User: The target is bacterioferritin-associated ferredoxin from Chitinivorax: MSVLIIDRCVCRQRTFAELLQVALEWDGDVDCVMLLTGAGLQCGRCRPWLRQALQQRVPEIVVDLAGQRDATVLVAHFSNPSSTP
The starting binder is a nanobody: QVQLQESGGGLVQAGGSLRLSCAASGRTSGIVIVGWFRQAPGKEREFVAAINVSSGSTKYVDSVKGRFTISRDNSKNTVYLEMNSLKPEDTAVYYCGALWLDYVGGIEVDGEIYWGQGTQVTVSS

Modelled complex:
């Protein structure tokens, strides 16, 4: 378990791939995407990863857990209470 | 904590012009982008235009390009939507929405969209 993939804002049930398509329509402006969709705002836990994914134009962020020492970042993603089928 | 108040709506004939204002008060330094949205009865709210507060960059939905202009004043507390060549299909309640972000120690810790109560625009043929 050395890799974590972060690919969505669970609280808004939006994937970064969907949000990237919105961003492409609006010149890659992440603030515009958040204004238009509300993504990254309800619980806010995905927002730093959303900004990174949209800035890098990738549908997901891969986190190497062996190199990651900030347990707060890992716990925030794993503890999302709305993970659903 | 931001309050937005729209003004400038009204009744106008097709081909006419209106200028909407969105005045912000409260902790306005956190506002990063302001947008205009509109909603006709029985329809979903649709995006109209947005302006990034720091860069001045503007964005428009295709149906209003060339007719509507979004701008802000030097105080950065009021955003305008100048609407020209109005058509009956522009009839809607117009809302301003502002994305607000809060930073503590350079770290973004909060984010919210604040909405105004709306102003009616009616374009008669």
């Amino acid at each position: 378990m050395s890799v974590l993939i972060i690919d969505r804002c669970v609280c808004r049930q939006r994937t970064f791939a969907e949000l990237l398509q919105v961003a492409l329509e609006w010149d890659g402006d992440v603030d515009c995407v958040m204004l238009l969709t509300g993504a990254g705002l309800q619980c806010g836990r995905c927002r730093p990863w959303l900004r990174q994914a949209l800035q890098q134009r990738v549908p997901e962020i891969v986190v190497d857990l062996a190199g990651q020492r900030d347990a707060t970042v890992l716990v925030a993603h794993f503890s999302n209470p709305s993970s659903t089928p | 904590q931001v309050q937005l108040q729209e003004s400038g709506g009204g009744l106008v004939q097709a081909g006419g012009s209106l200028r909407l204002s969105c005045a912000a008060s409260g902790r306005t330094s956190g506002i990063v982008i302001v947008g205009w949205f509109r909603q006709a009865p029985g329809k979903e709210r649709e995006f109209v235009a947005a302006i990034n507060v720091s860069s001045g960059s503007t964005k428009y939905v295709d149906s209003v390009k060339g007719r509507f202009t979004i701008s802000r004043d030097n105080s950065k507390n009021t955003v305008y939507l100048e609407m020209n060549s109005l058509k009956p299909e522009d009839t809607a309640v117009y809302y301003c929405g502002a994305l607000w972000l809060d930073y503590v120690g350079g770290i973004e810790v909060d984010g919210e969209i604040y909405w105004g109560q709306g102003t009616q625009v009616t374009v008669s043929s």
Where do they meet?

Model: On a patch of target helices and loops, where hydrophobic W26, C32, M34, L35, L36 and L41 lie alongside acidic D29 and D31 and basic R47 and R51. Numbering is sequential along each chain, not an antibody scheme. Every structure and effect on binding here comes from computation rather than experiment.

User: In which direction does the first step, K59H/L99Q, push binding?

Model: Sharply downward, by prediction. Binder K59 in CDR2 forms a salt bridge with target D29 and lies against W26 and C32, while binder L99 in CDR3 meets target D31, M34 and L41. The variant cannot be placed reliably, so lost charge and hydrophobic contact are only plausible causes. The starting design remains the current lead.

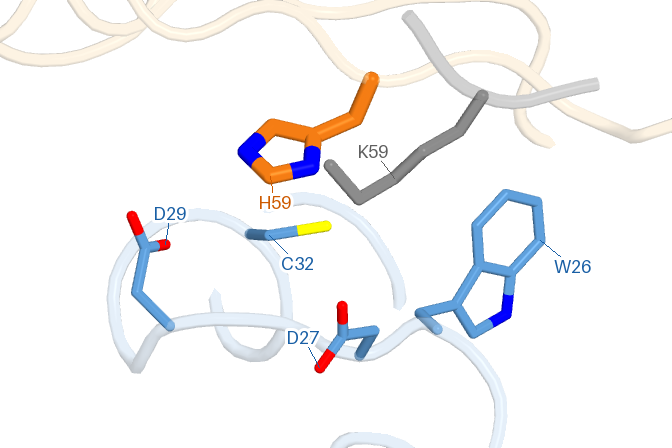
K59H near target W26, D27, D29 and C32, with the old side chain gray, the new one orange and target residues blue. In every panel, a dashed line is a polar contact in that particular model; only those that persist from model to model count as bonds in the text.

User: If N52R/L101F were made, would you call the result a stronger or weaker binder?

Model: Stronger, as modelled. Both old residues only graze the target. In CDR2, R52 now forms salt bridges with target D29 and D31, and in CDR3, F101 rests against target M34 and R47. Charge pairing, the broad ring or both may help. This becomes the current lead.

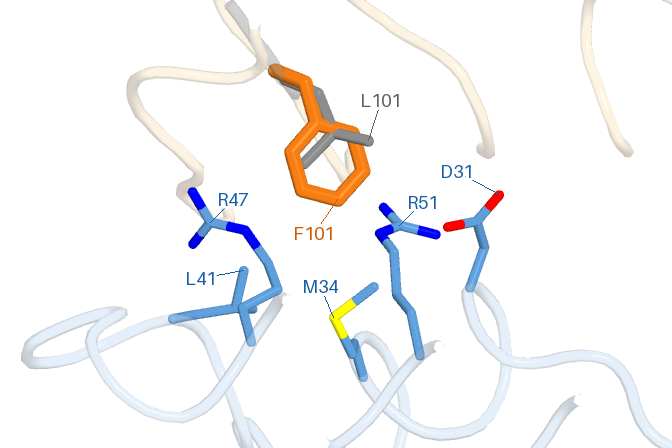
L101F among target D31, M34, L41, R47 and R51.

User: How does G111R/E112N look for binding?

Model: Poor; predicted binding deteriorates greatly. Both CDR3 positions previously brush target L41. Binder R111 leans on it but brings positive charge near target R47, probably causing repulsion, and N112 holds no steady contact. Binder E108 also loses its salt bridge to target R51. Neither mutation is kept.

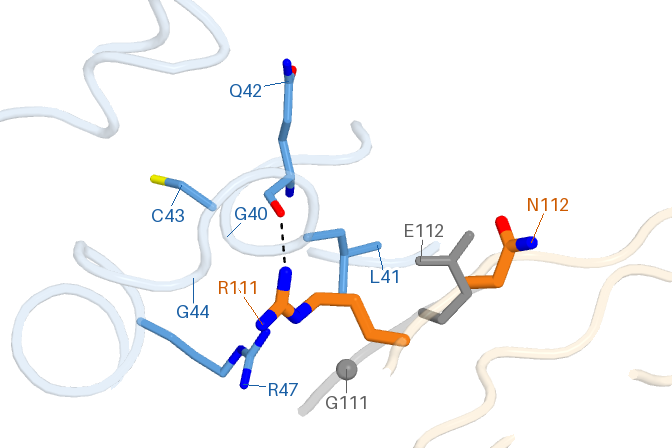
G111R/E112N beside target L41, Q42 and R47.

User: Which way does I33M/D102L move binding?

Model: Upward, in the prediction. M33 in CDR1 touches target D31, C32 and L35 just as isoleucine does, and CDR3 position 102 has no lasting contact either way, so the direct contacts do not explain the gain. Elsewhere, binder K59 recovers a salt bridge to target D29 lost with N52R/L101F, and binder V61 meets target W26. Both mutations join the current lead.

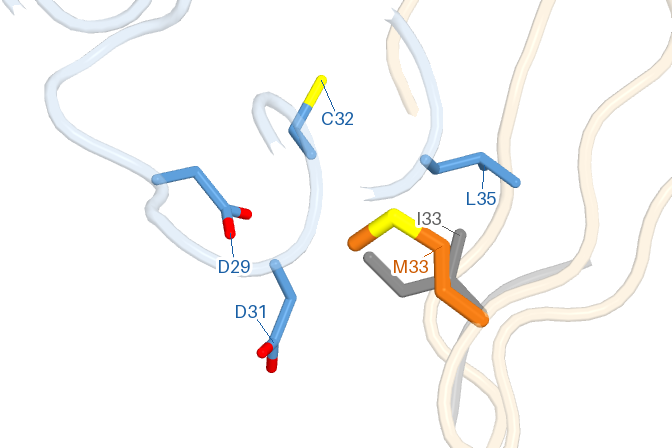
I33M with target D29, D31, C32 and L35.

User: Would K59R/G111P make a stronger or weaker binder?

Model: Much weaker, as computed. Binder R59 keeps the bridge to target D29, adds one to D27 and hydrogen-bonds to the W26 backbone, but leaves C32. Binder P111 presses on target L41 and R47, while binder F101 loses packing against the former and E108 against the latter. Proline may be displacing useful neighbours. The current lead stands.

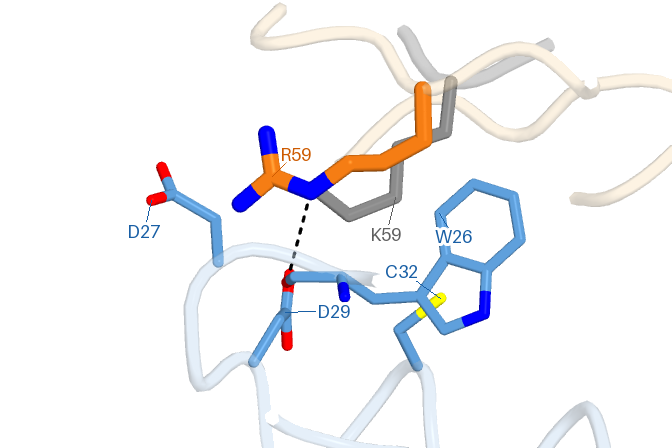
K59R with target W26, D27, D29 and C32.

User: What is the outlook for A50I/F101L/E108Q?

Model: Poor, with a large predicted loss. In CDR2, I50 reaches target C32, where alanine only skims L35. However, binder L101 gives up the ring's packing against target M34, L41 and R47, and Q108 in CDR3 trades salt bridges with target R47 and R51 for a hydrogen bond to R51. Those losses probably outweigh the new contact, and the set is dropped.

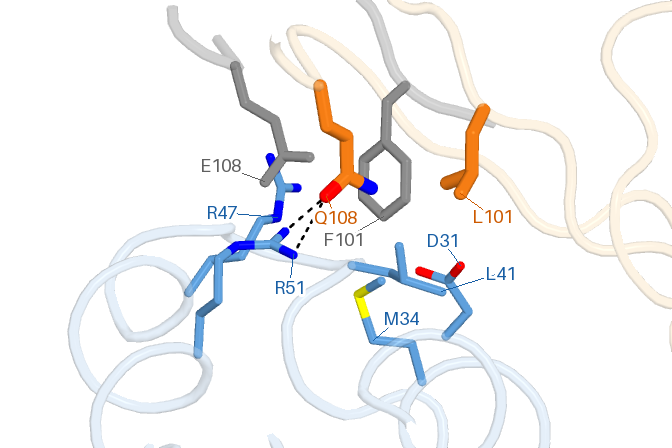
F101L/E108Q facing target D31, M34, L41, R47 and R51.

User: In which direction does A50V/I113V push binding?

Model: Downward, the model says. Binder V50 still makes only glancing contact. Shortening I113 in CDR3 keeps target L35 but loses L41, suggesting that isoleucine's reach matters, though binder K59 and V61 also lose packing. The current lead is unchanged.

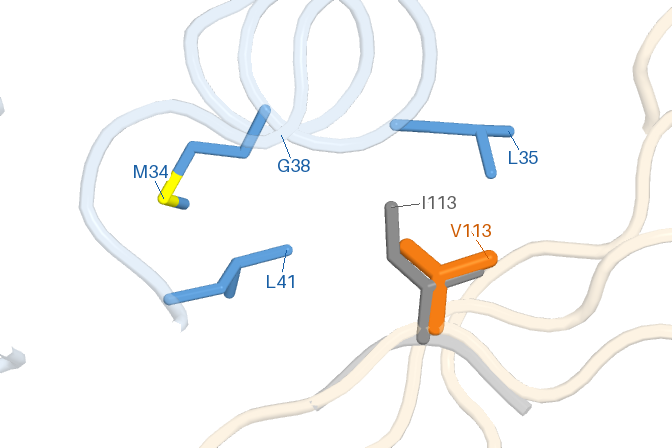
I113V near target M34, L35, G38 and L41.

User: With V104Y/V109I/E112Y, is the binder stronger or weaker?

Model: Stronger, by prediction. Within CDR3, position 104 still has no steady contact and 109 still just brushes target R47. Binder Y112 lies against target Q42, whereas glutamate only grazes L41. That is the clearest new contact, although this step does not isolate it. All three mutations enter the current lead.

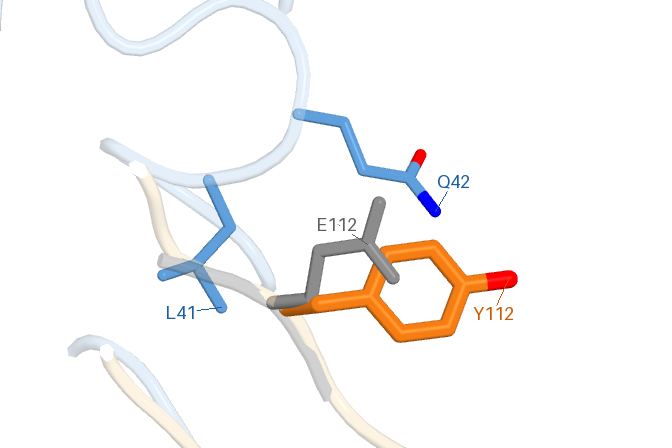
E112Y beside target L41 and Q42.

User: How does F101R/E108D look?

Model: Poor; computed binding falls steeply. Binder D108 retains the salt bridges to target R47 and R51. Binder R101 pairs with target D31, but loses L41 and sits close to those same arginines, while binder R52 loses its own bridge to D31. Repulsion and competition for the acid are likely costs. Both mutations are discarded.

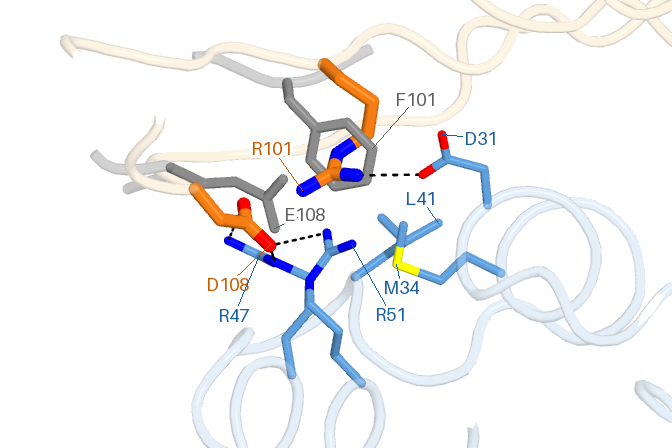
F101R/E108D among target D31, M34, L41, R47 and R51.

User: Where does V34A/Y112N send binding?

Model: Downward, as modelled. Binder position 34 in CDR1 hardly reaches target L35 with either side chain. Binder N112 loses tyrosine's contact with target Q42, a plausible cause, though alanine could also alter support for CDR1. The current lead stays.

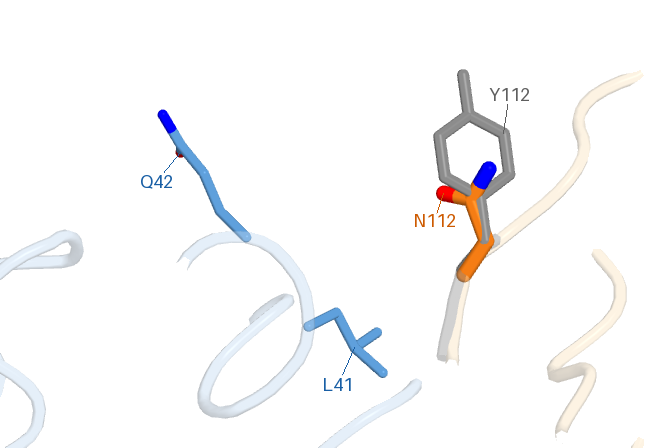
Y112N next to target L41 and Q42.

User: Would you call G35F/Y112H stronger or weaker?

Model: Far weaker, in the prediction. Binder F35 in CDR1 settles against target L35, which glycine scarcely touches, but binder M33 loses that same leucine, suggesting crowding. Binder H112 also lets go of target Q42. Neither is carried forward.

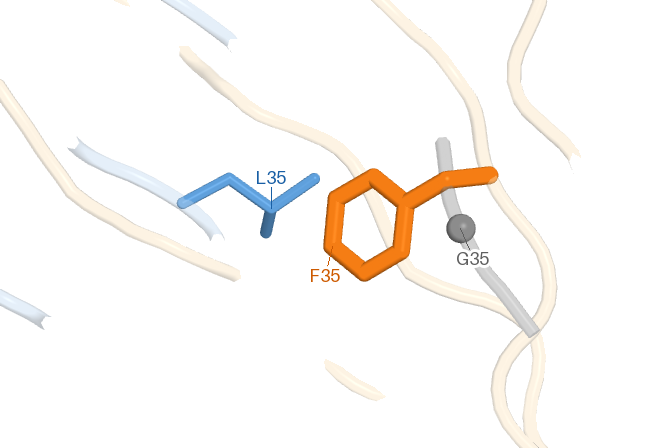
Binder G35F beside target L35.

User: How does I109P/I113R look for binding?

Model: Poor; binding is expected to decline. Position 109 goes from brushing target R47 to a backbone hydrogen bond with it. Binder R113 hydrogen-bonds to the backbone of target L35 and L36, but loses L41 and approaches positively charged target R12. The added bonds apparently do not repay those costs, so the current lead holds.

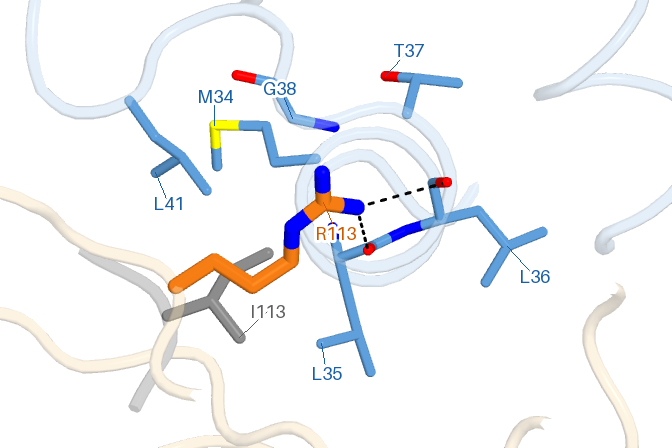
I113R with target M34, L35, L36, T37, G38 and L41.

User: In which direction does G35R/I113S push binding?

Model: Steeply downward, as computed. No dependable complex emerges, so the new contacts are unknown. A bulky charge replacing glycine near target L35 could fit badly, and serine lacks the hydrophobic bulk that binder I113 lays against target L35 and L41. The pair is dropped.

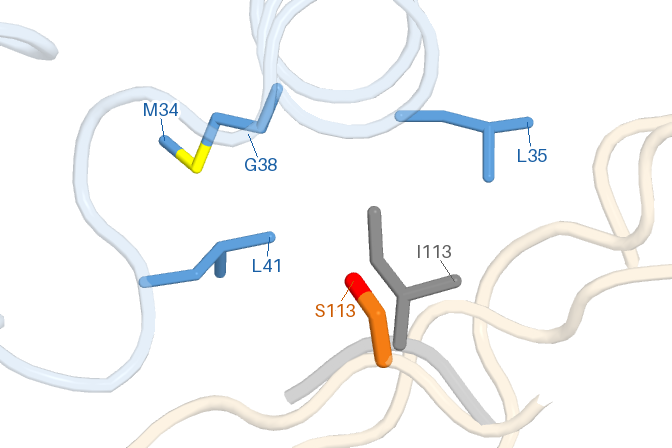
I113S laid onto the earlier design's pose, with target M34, L35, G38 and L41.

User: If F101W/Y112G were made, would the binder be stronger or weaker?

Model: Weaker, the model predicts. Binder W101 keeps phenylalanine's partners, adds target R51 and hydrogen-bonds to D31. Yet binder G112 gives up tyrosine's packing against target Q42, and binder E108 loses packing against target R47. Tryptophan's own effect cannot be separated from the loss of tyrosine. Neither mutation is kept.

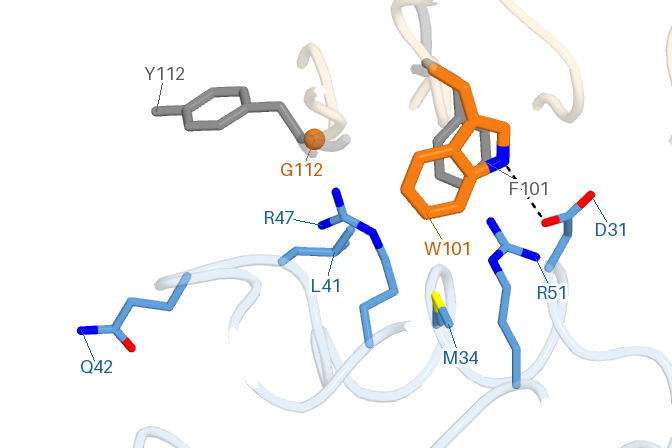
F101W/Y112G with target D31, M34, L41, Q42, R47 and R51.

User: What is the outlook for G97W/G111Y?

Model: Poor, with far lower predicted binding. In the current lead's CDR3, G97 skims target L35 and G111 shares a backbone-to-backbone hydrogen bond with target Q42. Large rings might obstruct these close approaches, but there is no trustworthy pose to confirm it. The current lead remains.

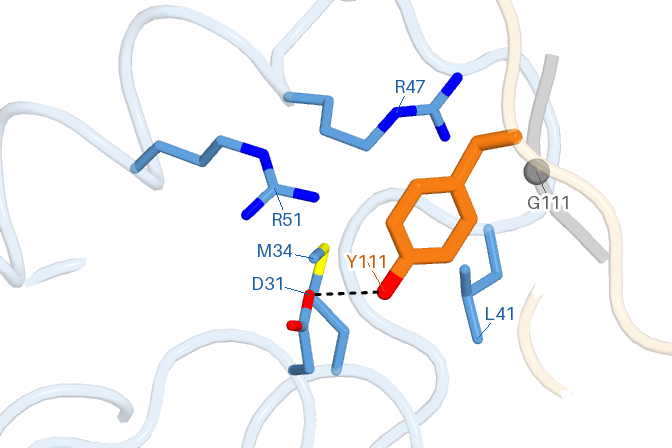
G111Y with target D31, M34, L41, R47 and R51.

User: Which way does R52K/F101P move binding?

Model: Far downward, by prediction. The variant's placement is uncertain, so any explanation is tentative. Lysine may not span target D29 and D31 as binder R52 does, and proline removes the ring lying on target M34, L41 and R47 while constraining CDR3. Both are set aside.

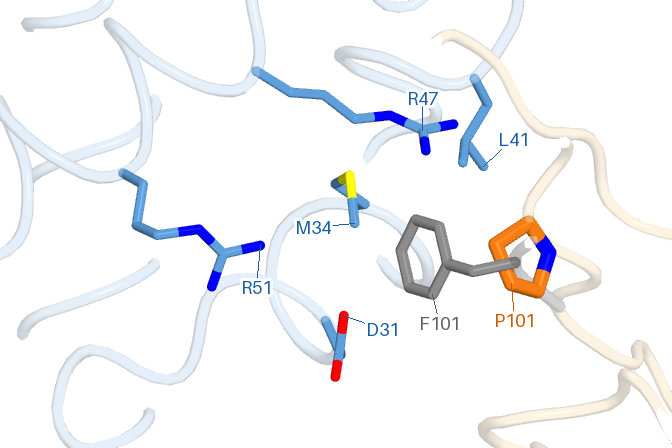
F101P near target D31, M34, L41, R47 and R51.

User: Which design comes out best overall?

Model: The one carrying I33M/N52R/L101F/D102L/V104Y/V109I/E112Y, which has a confidently modelled interface and is predicted to bind far better than the start: QVQLQESGGGLVQAGGSLRLSCAASGRTSGIVMVGWFRQAPGKEREFVAAIRVSSGSTKYVDSVKGRFTISRDNSKNTVYLEMNSLKPEDTAVYYCGALWFLYYGGIEIDGYIYWGQGTQVTVSS

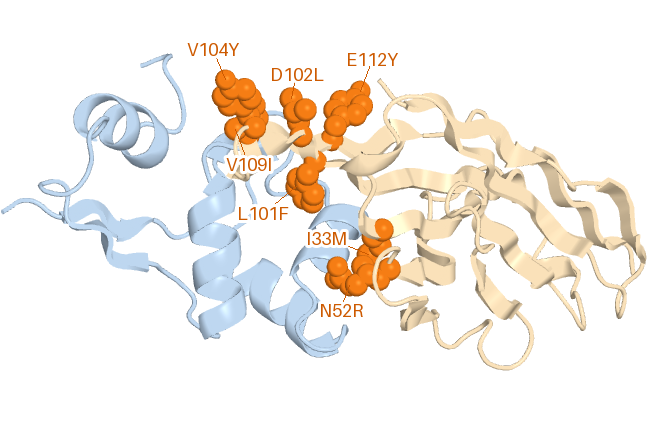
The whole final complex, with the target pale blue, the binder pale orange and side chains that differ from the start as orange spheres.

User: What does this target want from a binder?

Model: The predictions favor a hydrophobic centre flanked by matched charges. Binder M33, L99 and I113, with framework F37 and F47, cover target W26, C32, L35, L36 and L41. An aromatic F101 lies across target M34, L41 and R47. Positive binder R52 and K59 face the target's D29/D31 patch, while negative binder E108 pairs with target R47 and R51. Binder G111 and Y112 engage target Q42 through backbone and side chain respectively.

They disfavor arginine at binder 101, 111 or 113, near the target's own arginines, as well as bulk at glycines 35, 97 and 111 and smaller residues at 112 or 113. Since every step combines mutations, these preferences are inferences, and a new contact is best weighed against the ones lost around it.